The site on this Hpt domain-containing protein from Aminiphilus poses a mixed chemical problem. Its helices expose leucines, methionine and a low patch of glycine and alanines alongside many acidic and several basic side chains. A binder has to cover the nonpolar surface while leaving those charges with water or a partner.

Target sequence: MDDGHGENGPAAAVDVEELLSLCDDDGEMLDELLRAFAEDEPRLYGALERAFHAEDFESLAKNAHALKGVLAALAAIPGRDLALALERAGRNANLEEVRRIVPLLREELDRVSRALHVLEGALPHDTSA

The starting design is a 63-residue minibinder with two helices: SADDQVYEDYEKLVPIYRKILELEARLRVSGGGEAERLRREIAEQYEAFRAQLRATLAERRAR

Co-folded model of the target and the binder:
């Protein structure tokens, strides 16, 4: 049971109205952005996770910075804020904060992926084969 | 590397989006002519964001 108020409740993973506005209501642009996310997220998070286990704070901050940009493009504000916080923690070599934020970011990326999957299913598809 | 390329793809978007968030925060506490000016500035920044996003996606497609 969701106590929130539909898709526009507090802490939505993706602000869909904002995302559509960022894409100028262009469905092809939205499709391309969603595909870019599906390609980019595993690469960036994988590199971030490896940097985390290696305590390579420079690499971790770099990948968090890139995730911040990806999430901004998707109007995924809670995730963008976590990526920003992780980037800062990495630049400060704050292992305690990094350990706290990394799992939160993983959970939020999963929330974003689920929200985008629902949106993708609502788009017109043309499989002209 | 693929990681470096994704970083570069989105780096140009980050400052534009940061500016939008800053302007929206100011708008929430503004009224009258200042709010109208901020709305116009926000609209201009959204246009810049969309243009850069299109450019980034086009470059990716060409790769």
């Amino acid at each position: 049971m969701d106590d929130g108020h539909g898709e526009n409740g507090p802490a939505a993973a993706v602000d869909v109205e904002e995302l559509l506005s960022l894409c100028d209501d262009d469905g092809e642009m939205l499709d391309e952005l969603l595909r870019a996310f599906a390609e980019d997220e595993p690469r960036l998070y994988g590199a971030l996770e490896r940097a985390f286990h290696a305590e390579d704070f420079e690499s971790l901050a770099k990948n968090a910075h890139a995730l911040k940009g990806v999430l901004a493009a998707l109007a995924a504000i809670p995730g963008r804020d976590l990526a920003l916080a992780l980037e800062r923690a990495g630049r400060n070599a704050n292992l305690e904060e990094v350990r706290r934020i990394v799992p939160l970011l993983r959970e939020e990326l999963d929330r974003v992926s689920r929200a985008l999957h629902v949106l993708e299913g609502a788009l017109p598809h043309d499989t002209s084969a | 590397s693929a990681d470096d390329q994704v970083y570069e793809d989105y780096e140009k978007l980050v400052p534009i989006y940061r500016k939008i968030l800053e302007l929206e925060a100011r708008l929430r506490v503004s009224g009258g002519g200042e709010a109208e000016r901020l709305r116009r500035e926000i609209a201009e920044q959204y246009e810049a964001f969309r243009a850069q996003l299109r450019a980034t996606l086009a470059e990716r497609r060409a790769r």

All structures here, and the binding outcomes judged from them, are computed rather than measured. Each trial mutates the reference, meaning the best binder so far. Residues belong to the binder unless identified as the target's.

## Trial 1: Ala2Ser/Leu53Val

Ala2 lies in helix 1 and Leu53 in helix 2. Their contacts are unknown because the starting design cannot be placed reliably on the target. The pair is predicted to be deleterious. Placement stays uncertain, leaving no structural explanation.

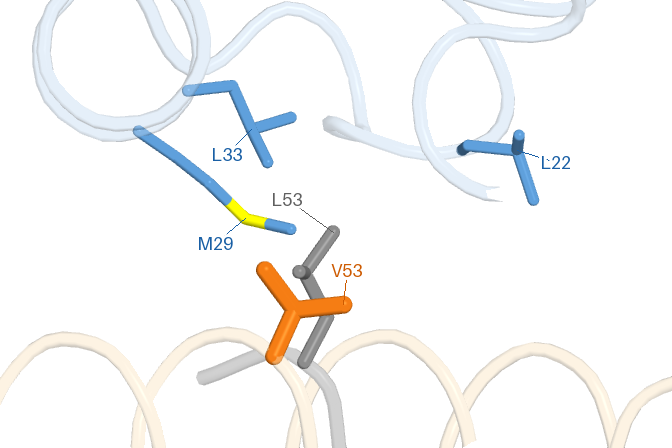
Leu53Val, with the old side chain gray, the new one orange, and target Leu22, Met29 and Leu33 blue. The close-ups each come from a single predicted structure, whose polar contacts are dashed; the discussion ignores those that don't recur across predictions.

## Trial 2: Asp4Tyr/Tyr10Met

Helix 1 trades an acid for a ring and a ring for a flexible chain, again with no known prior contacts. This variant is predicted to bind worse. It too lacks a settled position, and neither mutation can be singled out.

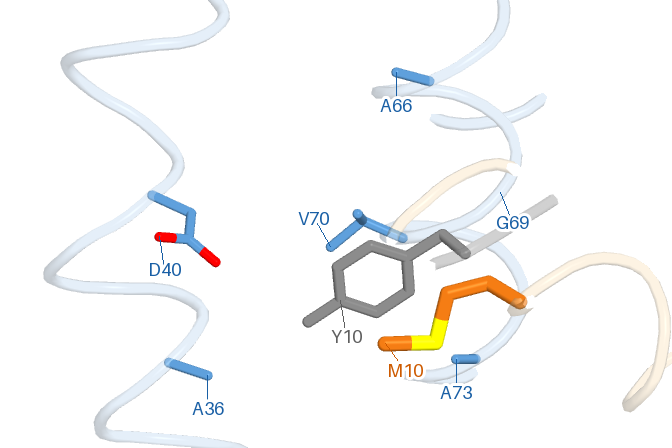
Tyr10Met near target Asp40, Val70 and Ala73.

## Trial 3: Glu59Leu

Glu59, a helix 2 acid with no established partner, becomes nonpolar. The mutation is expected to help, and the variant becomes the reference. Its interface can now be described, yet Leu59 makes no consistent target contact. The benefit may be indirect, perhaps through a steadier helix.

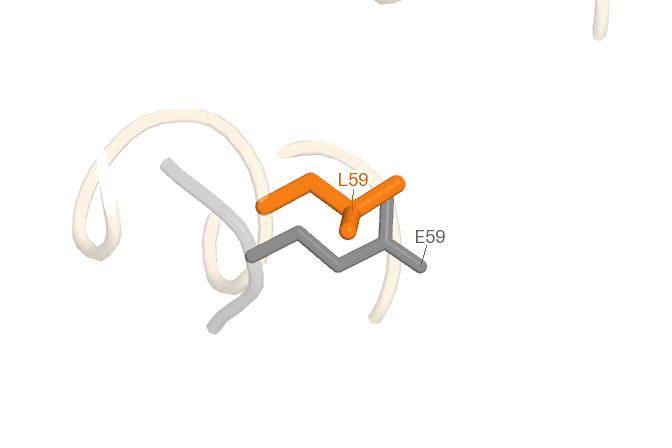
Glu59Leu, with no target residue close enough to draw.

## Trial 4: Tyr7Met/Phe49Ile

Two rings are removed: Tyr7 rests against target Lys62, His65 and Ala66, and Phe49, in helix 2, against target Leu22 and Ala73. The result is a large predicted loss. The binder no longer docks convincingly, possibly because both helices give up broad packing surfaces.

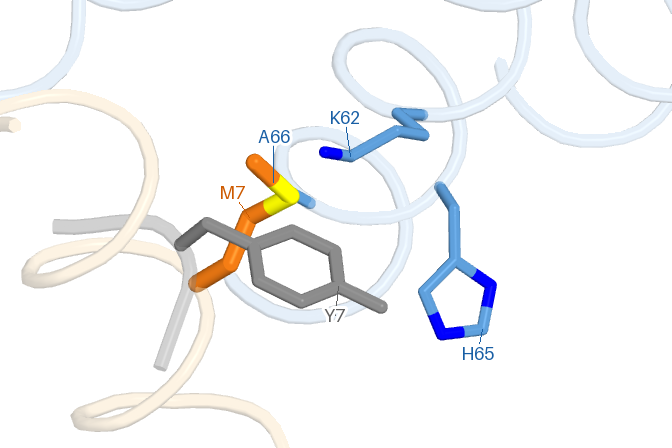
Tyr7Met beside target Lys62, His65 and Ala66.

## Trial 5: Leu57Phe

Leu57, in helix 2, lies against target Glu32 and Leu33. Phenylalanine here is expected to hurt. No dependable bound arrangement emerges, suggesting that a rigid ring fits less well than leucine despite being nonpolar.

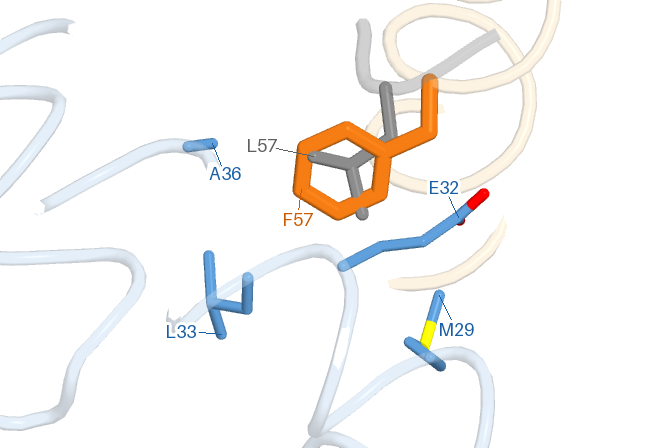
Leu57Phe with target Met29, Glu32, Leu33 and Ala36.

## Trial 6: Tyr10Phe

Tyr10 hydrogen-bonds to target Asp40 and also touches target Val70. Removing its hydroxyl is predicted to be damaging. Phe10 contacts target Gly69, Val70 and Ala73, and neighboring helix 1 contacts rearrange. The new packing apparently does not repay the lost hydrogen bond.

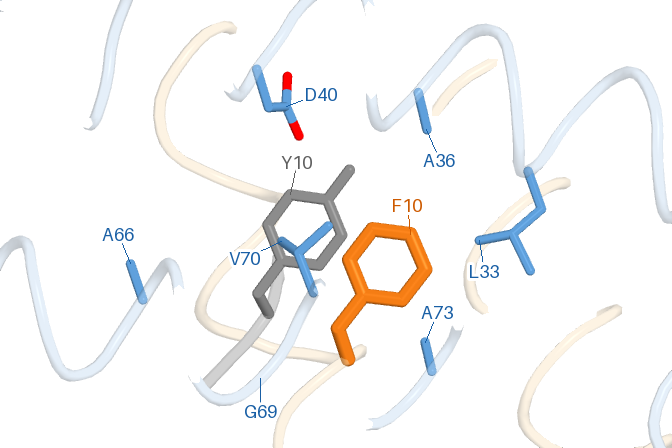
Tyr10Phe among target Asp40, Gly69, Val70 and Ala73.

## Trial 7: Val6Lys

Val6, in helix 1, touches target Asp40 and Leu44. With lysine there, the design is predicted to bind far worse. Its placement becomes unreliable. Although an acid is nearby, crowding a long, charged chain against the target's leucine probably costs too much.

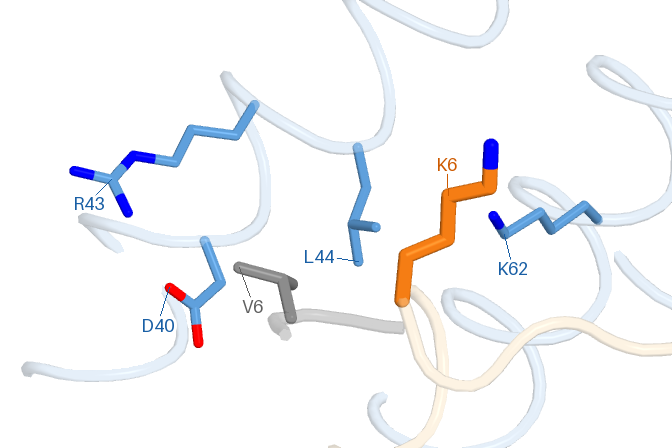
Val6Lys laid onto the earlier design's pose, near target Asp40, Arg43, Leu44 and Lys62.

## Trial 8: Phe49Leu

Phe49, which spans target Leu22 and Ala73, becomes a smaller hydrophobic residue. This brings a predicted loss and leaves the complex poorly defined. Leucine may lack the reach to cover both partners.

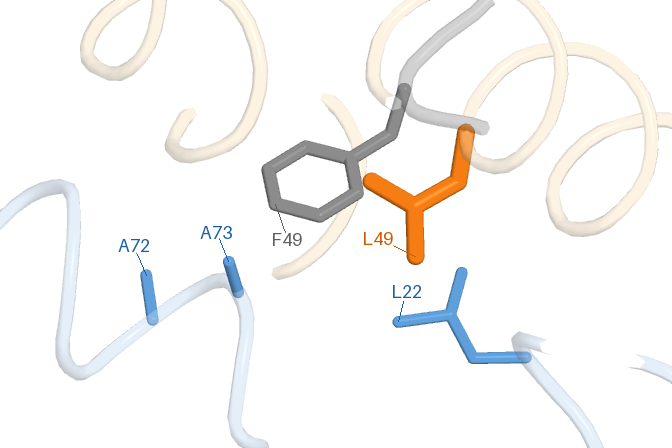
Phe49Leu facing target Leu22, Ala72 and Ala73.

## Trial 9: Leu57Gln

A polar amide replaces the leucine touching target Glu32 and Leu33. It is predicted to be strongly deleterious. No trustworthy contacts remain to inspect, but together with Leu57Phe this suggests that both nonpolar character and shape matter.

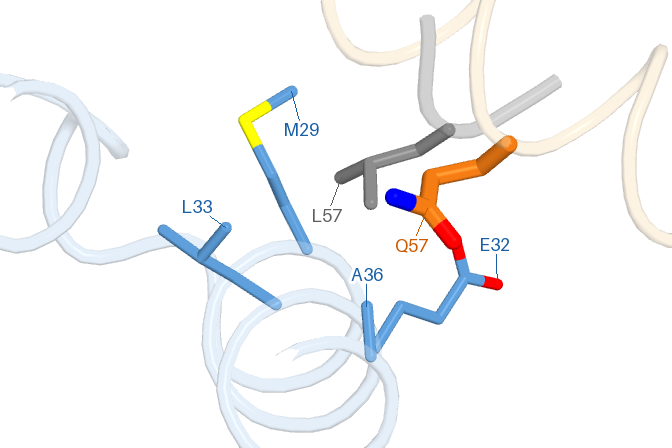
Leu57Gln near target Met29, Glu32 and Leu33.

## Trial 10: Arg54His/Arg61His

On helix 2, Arg54 forms a salt bridge with target Asp26 and touches target Met29, while Arg61 pairs with target Glu32. The two histidines are expected to hurt. Docking becomes uncertain, plausibly because short, mostly uncharged side chains cannot sustain these ion pairs.

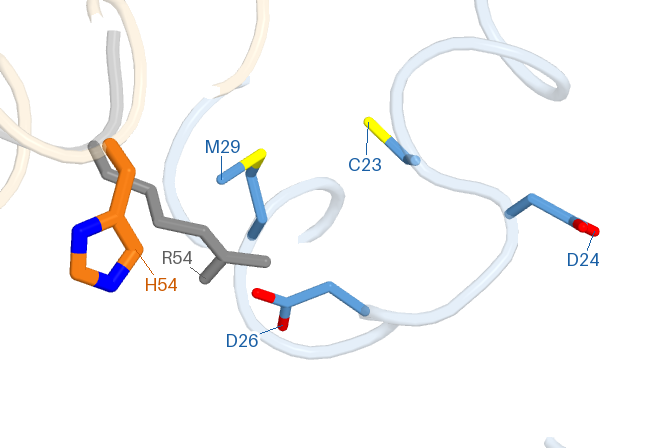
Arg54His beside target Cys23, Asp24, Asp26 and Met29.

## Trial 11: Tyr10Leu

Leucine removes both the ring and the hydroxyl with which Tyr10 meets target Val70 and Asp40. The variant is predicted to bind worse. Unlike Phe10, Leu10 yields no clear bound position, hinting that the ring helps seat helix 1.

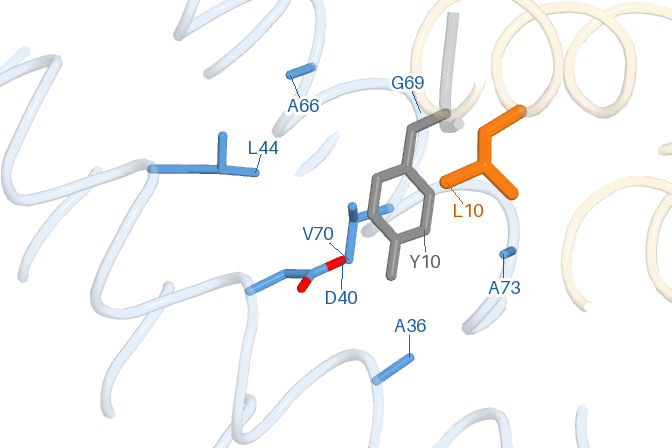
Tyr10Leu with target Asp40, Gly69, Val70 and Ala73.

## Trial 12: Phe49Leu/Leu57Tyr

Phe49 shrinks over target Leu22 and Ala73, while Leu57 grows beside target Glu32 and Leu33. The combination is predicted to be severely damaging, and its geometry is unresolved. It fares worse than Phe49Leu alone, consistent with a ring fitting poorly at position 57.

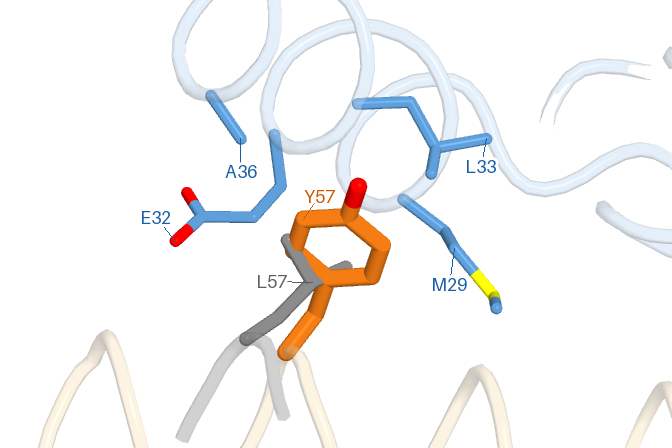
Leu57Tyr near target Glu32, Leu33 and Ala36.

## Trial 13: Leu53Tyr/Leu57Val

Leu53 nestles among target Met29, Leu33 and Ala73, one turn from Leu57 on target Glu32 and Leu33. Enlarging the first and shortening the second gives a predicted loss. The binder cannot be placed with confidence, so crowding and lost packing both remain possible causes.

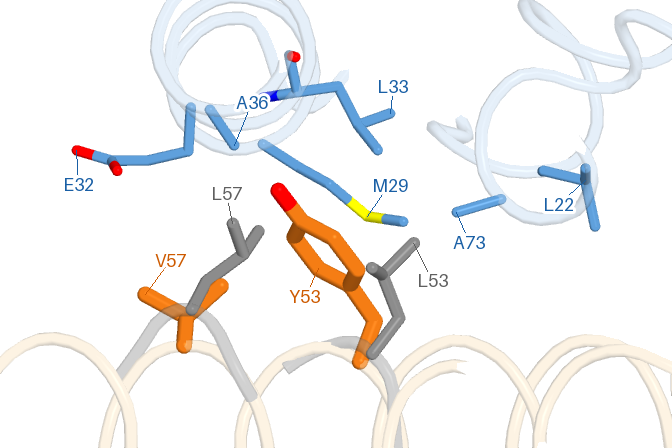
Leu53Tyr/Leu57Val opposite target Met29, Glu32, Leu33 and Ala73.

## Trial 14: Glu11Val/Tyr46Lys

Glu11, in helix 1, only grazes target His65. Tyr46, in helix 2, hydrogen-bonds to target Glu18 and leans on target Leu22. The pair gives a large predicted gain and joins Glu59Leu in the reference.

Val11 sits against target His65 and Lys68. Lys46 forms a salt bridge with target Glu18, hydrogen-bonds to target Ser21 and still touches target Leu22. Tyr7 leaves target Lys62 and takes over from Val6 on target Asp40 and Leu44, hydrogen-bonding to the acid. Better packing and charge pairing may both contribute, but neither mutation is tested alone.

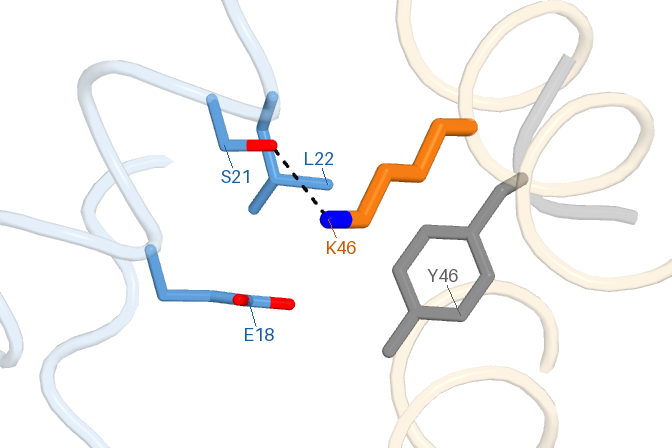
Tyr46Lys with target Glu18, Ser21 and Leu22.

## Trial 15: Tyr17Leu/Arg18Gly

In helix 1, Tyr17 contacts target Glu18, Leu22, Ala75 and Ile77, and Arg18 lies near the like-charged target Arg80. The mutations are predicted to be beneficial, and both are carried forward. Leu17 meets target Ala72, while Gly18 just brushes target Arg80. Less repulsion, an easier fit at position 17, or both could explain the gain.

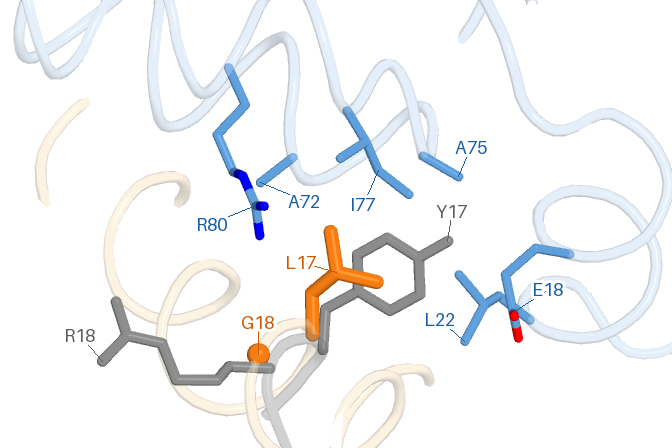
Tyr17Leu/Arg18Gly near target Leu22, Ala72, Ile77 and Arg80.

## Trial 16: Tyr7Phe/Glu8Asp

Tyr7 now covers target Asp40, Leu44, Ala66 and Val70, hydrogen-bonding to the first, and Glu8 hydrogen-bonds to target His65. The pair is predicted to be neutral, so the reference stands. Phe7 keeps the packing, Asp8 keeps its hydrogen bond, and Val11 regains a contact with target Lys68. The Tyr7 hydroxyl seems dispensable.

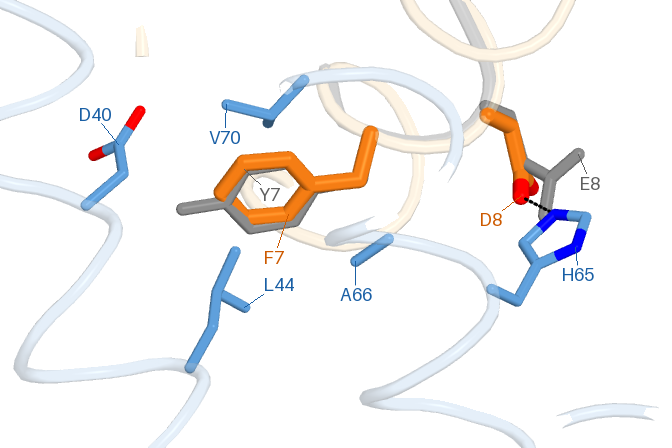
Tyr7Phe/Glu8Asp with target Asp40, Leu44, His65, Ala66 and Val70.

## Trial 17: Glu24Lys

Glu24, late in helix 1, sits near another acid, target Glu18. Reversing its charge is predicted to make little difference, and the mutation is not kept. Lys24 does form a salt bridge with that acid, but such a pair may be worth little if exposed to water.

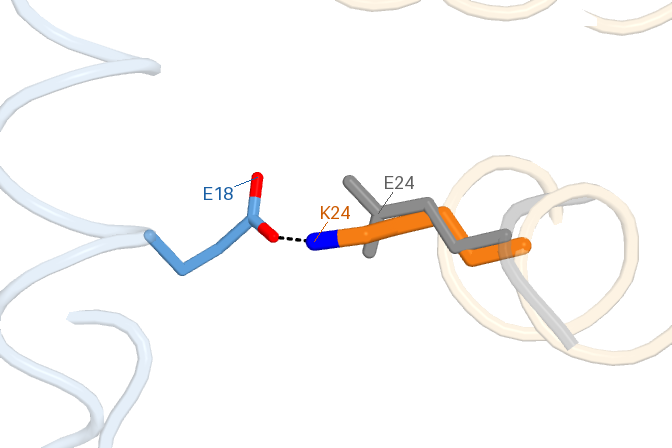
Glu24Lys beside target Glu18.

## Trial 18: Tyr7Trp

A larger ring replaces Tyr7 over target Asp40, Leu44, Ala66 and Val70. It is predicted to be tolerated without advantage, leaving the reference unchanged. Trp7 keeps these neighbors but loses the hydrogen bond, again suggesting that packing matters more here.

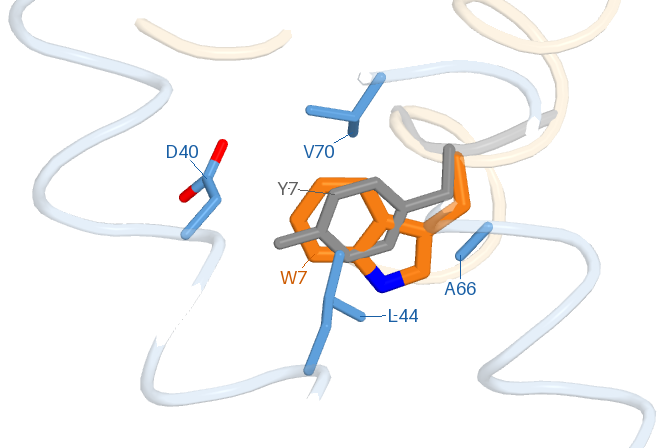
Tyr7Trp among target Asp40, Leu44, Ala66 and Val70.

## What the target wants

The best design overall carries Glu11Val/Tyr17Leu/Arg18Gly/Tyr46Lys/Glu59Leu and is predicted to bind far better than the start.

Final sequence: SADDQVYEDYVKLVPILGKILELEARLRVSGGGEAERLRREIAEQKEAFRAQLRATLALRRAR

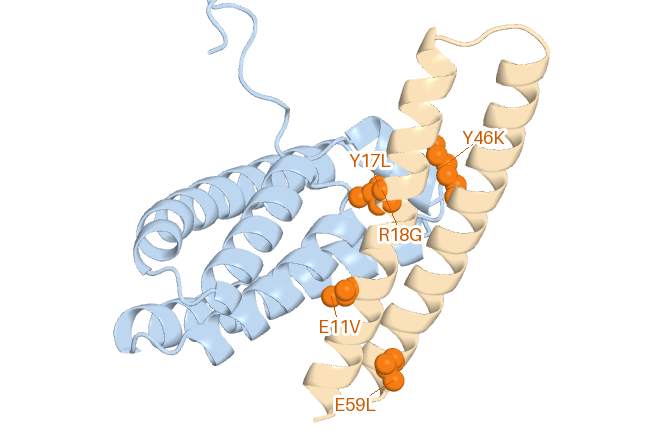
The final complex, with the target pale blue, the binder pale orange and side chains that differ from the start as orange spheres.

The predictions favor a closely fitted nonpolar core. On helix 1, this means an aromatic ring at position 7 and tyrosine at 10, which ends up over target Gly69, Val70 and Ala73. On helix 2, it means Phe49 on target Leu22 and Ala73, and leucines at 53 and 57 along target Met29, Glu32 and Leu33, although position 53 is only tested in pairs.

Around that core, they favor Lys46, Arg60 and Arg61 facing the target's acids, with arginine also retained at 54. Val11 with Lys46, and Leu17 with Gly18, are supported as pairs, while Leu59 is expected to help without steady contact.

They disfavor a smaller side chain at 49, rings or a polar amide at 57, lysine at 6, and histidines replacing both Arg54 and Arg61. An added salt bridge, as at position 24, does not guarantee a predicted gain.